Target, a bacterial PTS EIIA type-4 domain-containing protein: MIPALIVCHGNLGEAYLEALAGIYGDASQMRAISNTGLSAAALAAAVAEGVDALGESGVIFTDYFGGSCATACLAQIVGRPGLHLISGVNLPTLLYYLAHRHELPAPALVRGIIHRGQNAIRELTPPSL

Starting design, a 63-residue minibinder: NLSQKEKDKLVEEFAKKLVELIKKDGFLPEEDLDEFIEFAKKYGSVKATKKALEKIDEALAGI

The site on the target combines a largely nonpolar helical surface, including Thr71, Leu74 and Ala75, with loops that present Phe65, Val78 and the exposed backbone of Gly66 and Gly67. The binder's second helix lies against Phe65. Its third helix runs from Val78 toward Ser68, and its C-terminal tail ends near His9. All structures and outcomes here come from computational prediction, and real binding may differ.

Each mutant is made from the baseline, the best design so far, and compared with it.

## Mutant 1: I63S

The binder's last residue, Ile63, hydrogen-bonds through its backbone to the target's His9 and Ser68. Replacing it with serine is predicted to weaken binding, and the mutant has no reliable placement on the target. Serine has the same backbone groups, so the bulkier isoleucine may help hold them in position.

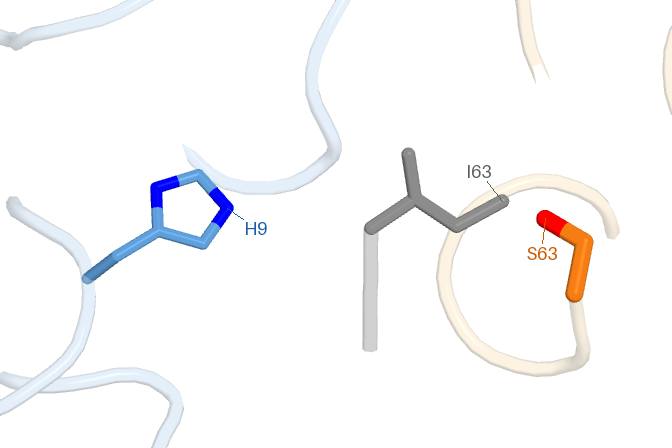
I63S near the target's His9, overlaid on the earlier pose, with the old side chain gray, the new one orange and the target blue. The close-ups each come from a single predicted structure, whose polar contacts are dashed; the text counts only contacts that most of the models share.

## Mutant 2: E30K/D34S

Glu30 and Asp34, on the binder's second helix, both rest against the target's Phe65. The double mutant ranks far worse, and the model cannot dock it with confidence. Reversing one charge and removing another may disturb the helix or its fit around the ring, but the two effects cannot be separated.

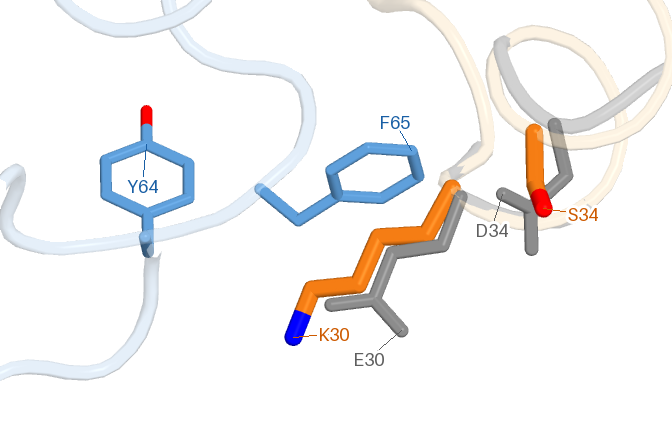
E30K/D34S beside the target's Tyr64 and Phe65.

## Mutant 3: L60N/A61H

At the end of the binder's third helix, Leu60 packs against the target's Gly67, Ser68 and Thr71, while neighboring Ala61 only grazes Ala40. The modelled interface improves, and this pair enters the baseline.

Asn60 hydrogen-bonds to Thr71 and to the backbone of Gly66 and Gly67. His61 lies against Ser39 and Ala40, bonding to the latter's backbone, and the binder's Leu33 trades Thr71 for Leu74. Polar side chains plausibly suit these loops because they can satisfy exposed peptide groups, though either change could account for the gain.

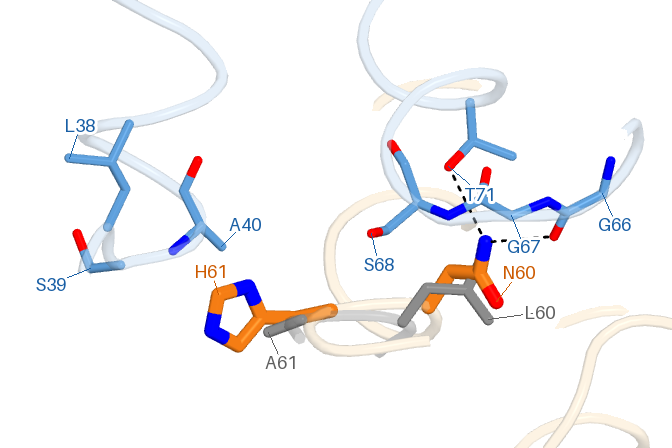
L60N/A61H among the target's Ser39, Ala40, Gly66, Gly67, Ser68 and Thr71.

## Mutant 4: V46T

Val46, early in the binder's third helix, contacts the target's Val78 and Gly79. Threonine here underperforms in silico. It keeps Val78 but loses Gly79. The side chains have similar shapes, so exchanging a methyl for a hydroxyl probably makes a poorer match to this nonpolar spot.

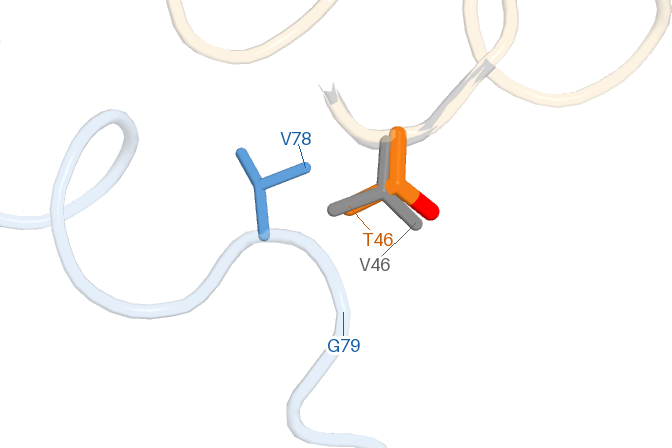
V46T beside the target's Val78 and Gly79.

## Mutant 5: L28R/G62L

Both positions lie in binder loops: Leu28 sits against the target's Gly66, and Gly62 brushes Ser68. The combination is predicted to be strongly deleterious, with no dependable bound arrangement. Arginine brings charge to a packing position and leucine restricts the tail's backbone, and either could be responsible.

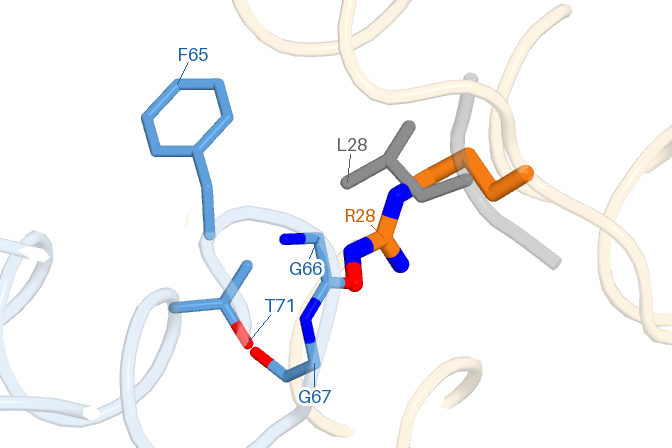
L28R near the target's Phe65, Gly66, Gly67 and Thr71.

## Mutant 6: G62A

This change adds just a methyl group to the binder's Gly62, which makes only glancing contact with the target's Ser68. The mutant ranks worse. Ala62 has no persistent contact, and neighboring Ile63 loses its backbone hydrogen bonds to His9 and Ser68. The tail may need a conformation that glycine adopts more easily than other residues.

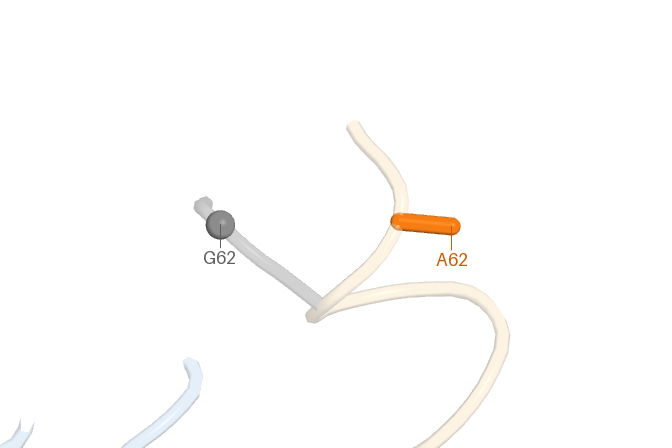
G62A, with the earlier binder overlaid on the new pose and no target residue close enough to draw.

## Mutant 7: L28E/L33F

The binder's Leu28 touches the target's Gly66, while Leu33, on the second helix, packs against Phe65 and Leu74. With both replaced, the modelled interface deteriorates sharply and no convincing pose emerges. A carboxylate may be poorly accommodated at position 28, or the ring at 33 may cause crowding; this mutant alone cannot say which.

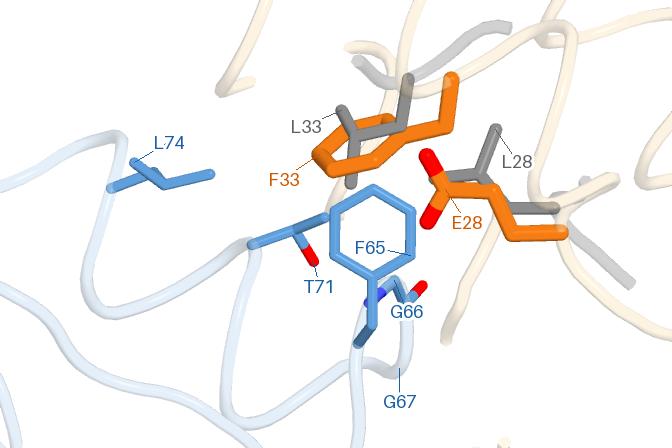
L28E/L33F near the target's Phe65, Gly66, Thr71 and Leu74.

## Mutant 8: N60R/G62P

The binder's Asn60 hydrogen-bonds to the target's Gly66, Gly67 and Thr71, and Gly62 lies just within reach of Ser68. These changes are predicted to weaken binding greatly.

Arg60 retains the bonds to Gly66 and Thr71 but merely packs against Gly67 and Ser68, and Pro62 makes no steady contact. Further away, the binder's Lys50 loses its bond to the Ala75 backbone and Leu33 shifts off Leu74. A long side chain and a rigid tail together may displace the binder.

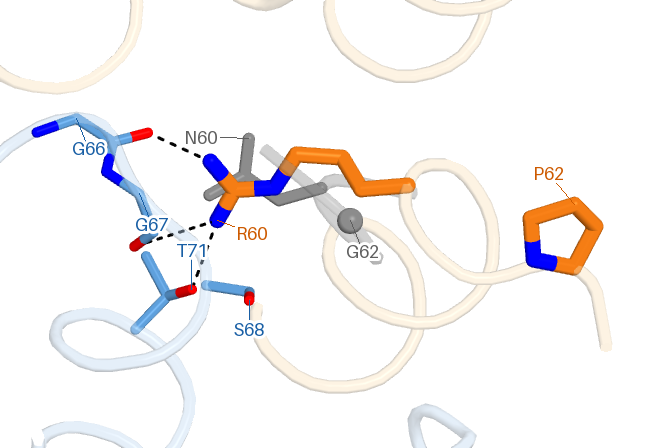
N60R/G62P beside the target's Gly66, Gly67, Ser68 and Thr71.

## Mutant 9: L53Y

Leu53, midway along the binder's third helix, rests on the target's Leu74 and Ala75. Tyrosine outperforms it in silico and is carried forward. Tyr53 preserves both contacts and also reaches Val78, suggesting that the broad ring covers more of this hydrophobic surface.

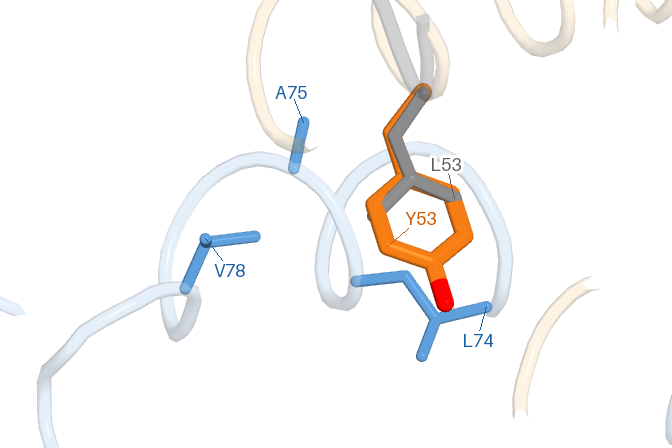
L53Y against the target's Leu74, Ala75 and Val78.

## Mutant 10: D25N/D57A

Asp25, on the binder's first helix, has no lasting target contact. Asp57, on the third, packs against the target's Thr71 and Ala72, hydrogen-bonding to Thr71 and the Ala72 backbone. The pair is predicted to be beneficial and joins the baseline.

Asn25 remains off the interface, and Ala57 keeps only the packing against Thr71. The binder's His61 now touches Leu43 and bonds to the Leu38 backbone, and the Gly62 backbone bonds to Ser68, although Ile63 gives up a backbone bond to Tyr64. A small, uncharged residue at 57 may let this end settle more favorably, but a contribution from D25N cannot be excluded.

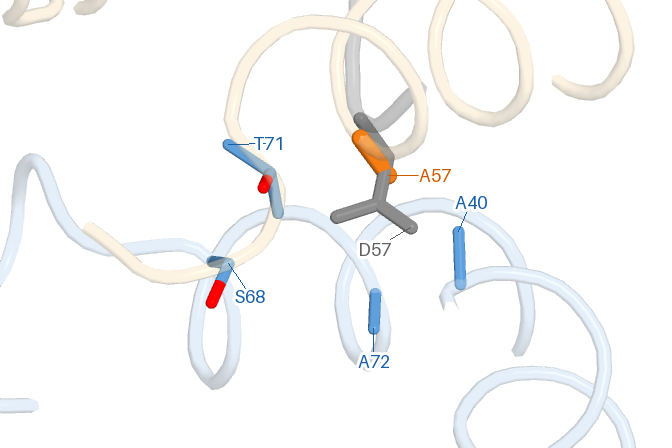
D57A near the target's Ala40, Ser68, Thr71 and Ala72.

## Mutant 11: V46P

The binder's Val46, which meets the target's Val78 and Gly79, now becomes proline. The modelled interface deteriorates. Pro46 scarcely reaches Val78 and, like threonine, loses Gly79. Proline is also nonpolar, so valine's shape seems to matter as well as its hydrophobicity.

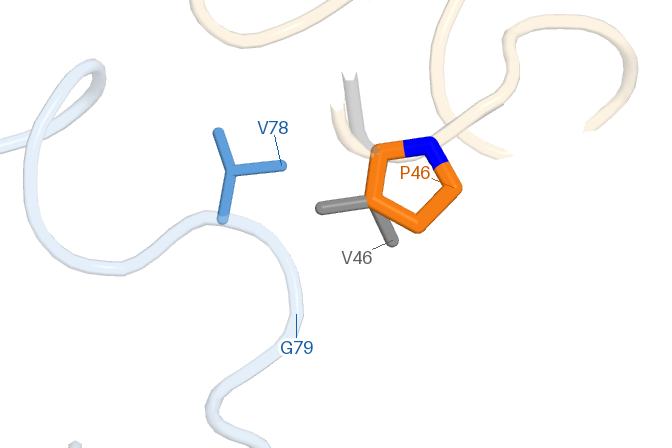
V46P beside the target's Val78 and Gly79.

## Mutant 12: N60Q/I63E

In the current baseline, the binder's Asn60 bonds to the backbone of the target's Gly66 and Gly67, and Ile63 bonds to His9 and Ser68. This mutant ranks worse.

Gln60 bonds to Gly66 and Thr71 and touches Ser68, but misses Gly67. Glu63 has no stable contact, while the binder's Gly62 loses Ser68 and His61 loses Leu43. The loosened tail is consistent with I63S, though the longer amide at 60 may share the cost.

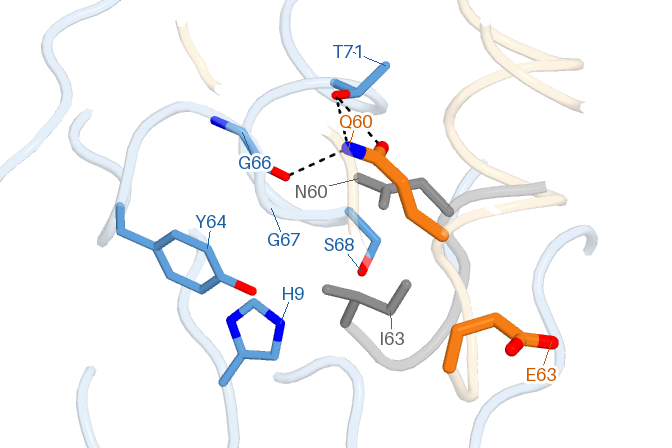
N60Q/I63E near the target's His9, Tyr64, Gly66, Gly67, Ser68 and Thr71.

## Mutant 13: D34E

Asp34, on the binder's second helix, flanks the target's Phe65. Lengthening it to glutamate is predicted to be neutral, and the baseline stands. Glu34 makes the same contact with the same charge, so there appears to be room for either length.

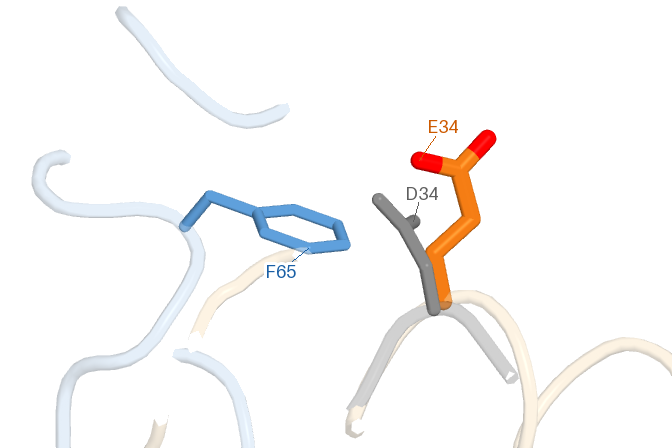
D34E beside the target's Phe65.

## Mutant 14: S3T

Ser3, near the binder's N-terminus, makes no regular contact with the target. The threonine mutant ranks about the same and is not retained. Thr3 also stays clear of the target, which likely explains the lack of effect.

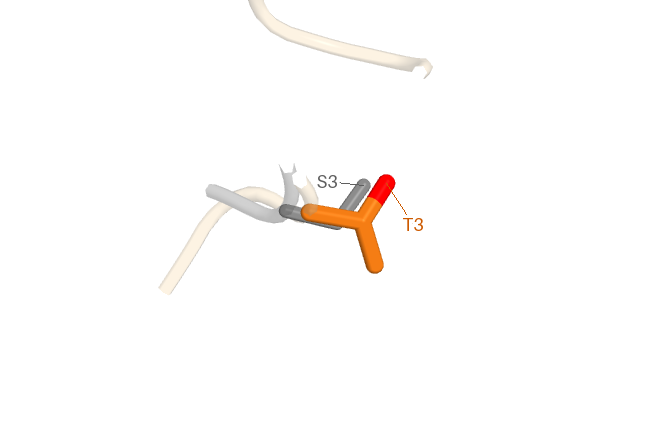
S3T, with no target residue close enough to draw.

## Mutant 15: L28E/K50H

The binder's Leu28 now lightly touches the target's Tyr64, Gly66 and Thr71. Lys50, on the third helix, hydrogen-bonds to Gln76 and the Ala75 backbone and packs against Val78. The mutant underperforms badly in silico, and its position on the target is uncertain.

Histidine probably lacks the reach for lysine's bonds. However, every mutant that puts a charge at 28 fares far worse, always alongside another change, so neither position can be singled out.

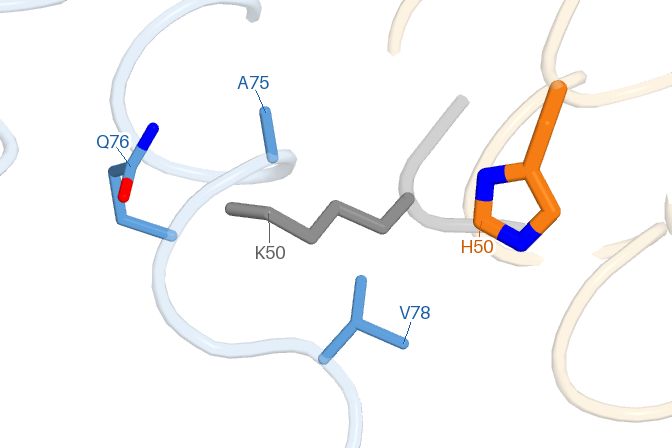
K50H, overlaid on the earlier pose, near the target's Ala75, Gln76 and Val78.

## Mutant 16: E30P/Y53F

The binder's Glu30 contacts the target's Phe65, and Tyr53 covers Leu74, Ala75 and Val78. The pair is predicted to be severely deleterious. Pro30 and Phe53 keep those same partners, so the contacts do not explain the drop. Proline's backbone constraint, the lost charge or the missing hydroxyl could each be involved.

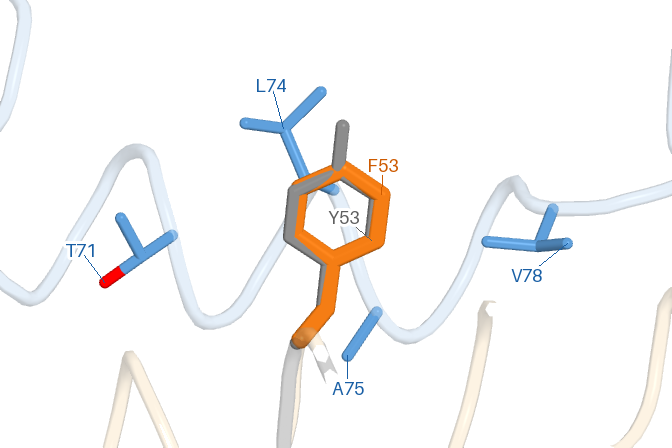
Y53F near the target's Thr71, Leu74, Ala75 and Val78.

## Mutant 17: L33F

Here the binder's Leu33, currently against the target's Phe65 and Thr71, changes on its own. Predicted binding is essentially unchanged, and leucine stays.

Phe33 contacts Phe65, Gly66 and Leu74. The binder's Asn60 and Ile63 gain packing against Ser68 and Tyr64, respectively, but Asn60 loses its Gly67 bond, so gains and losses may cancel. This tolerance points toward L28E as the problem in mutant 7, although the baseline has changed since then.

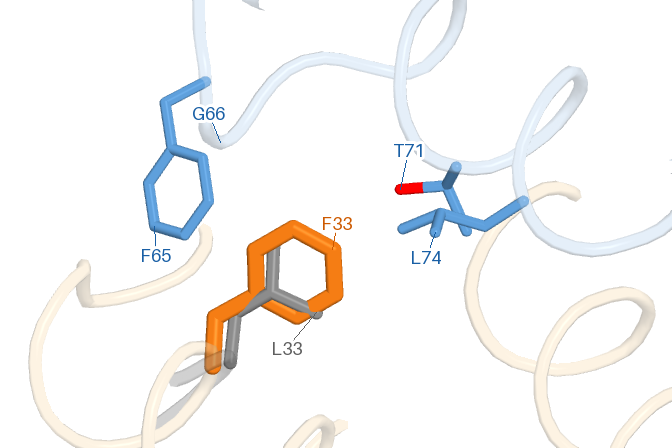
L33F among the target's Phe65, Gly66, Thr71 and Leu74.

## The resulting design

The best design is mutant 10, which carries D25N/L53Y/D57A/L60N/A61H. It ranks far better than the start, and its interface is modelled with confidence.

Final sequence: NLSQKEKDKLVEEFAKKLVELIKKNGFLPEEDLDEFIEFAKKYGSVKATKKAYEKIAEANHGI

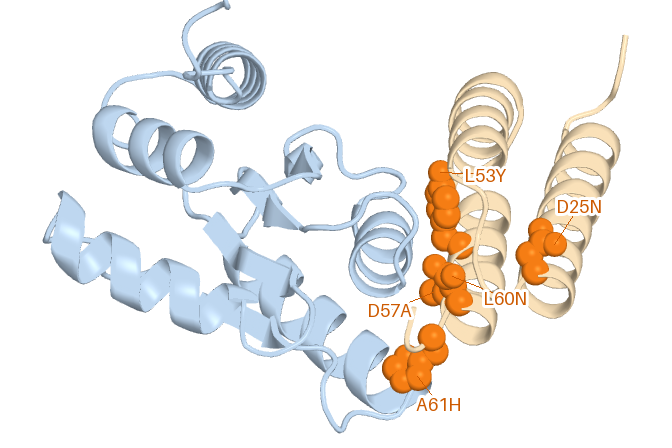
The final complex, with the target pale blue, the binder pale orange and side chains that differ from the start as orange spheres.

## What the target wants

The predictions favor nonpolar coverage of the target's Phe65, Leu74, Ala75 and Val78. On the binder, that means valine at 46, tyrosine at 53 and leucine or phenylalanine at 33, supported by Ile37 and Thr49, which are untested. Glu30 and either acidic residue at 34 flank Phe65, while the long Lys50 reaches Gln76 and the Ala75 backbone.

At the target's loops, the predictions favor hydrogen bonds to exposed backbone: Asn60 for Gly66 and Gly67, and His61 for Leu38 and Ala40, with a small Ala57 nearby. These preferences come from paired changes. Gly62 and Ile63 appear to position the binder's own backbone against Ser68 and His9.

The single changes argue against threonine or proline at 46, alanine at 62 and serine at 63. With less certainty, the paired changes argue against charge at 28 or 63, larger residues at 60 or 62, histidine at 50, and the combinations E30K/D34S and E30P/Y53F.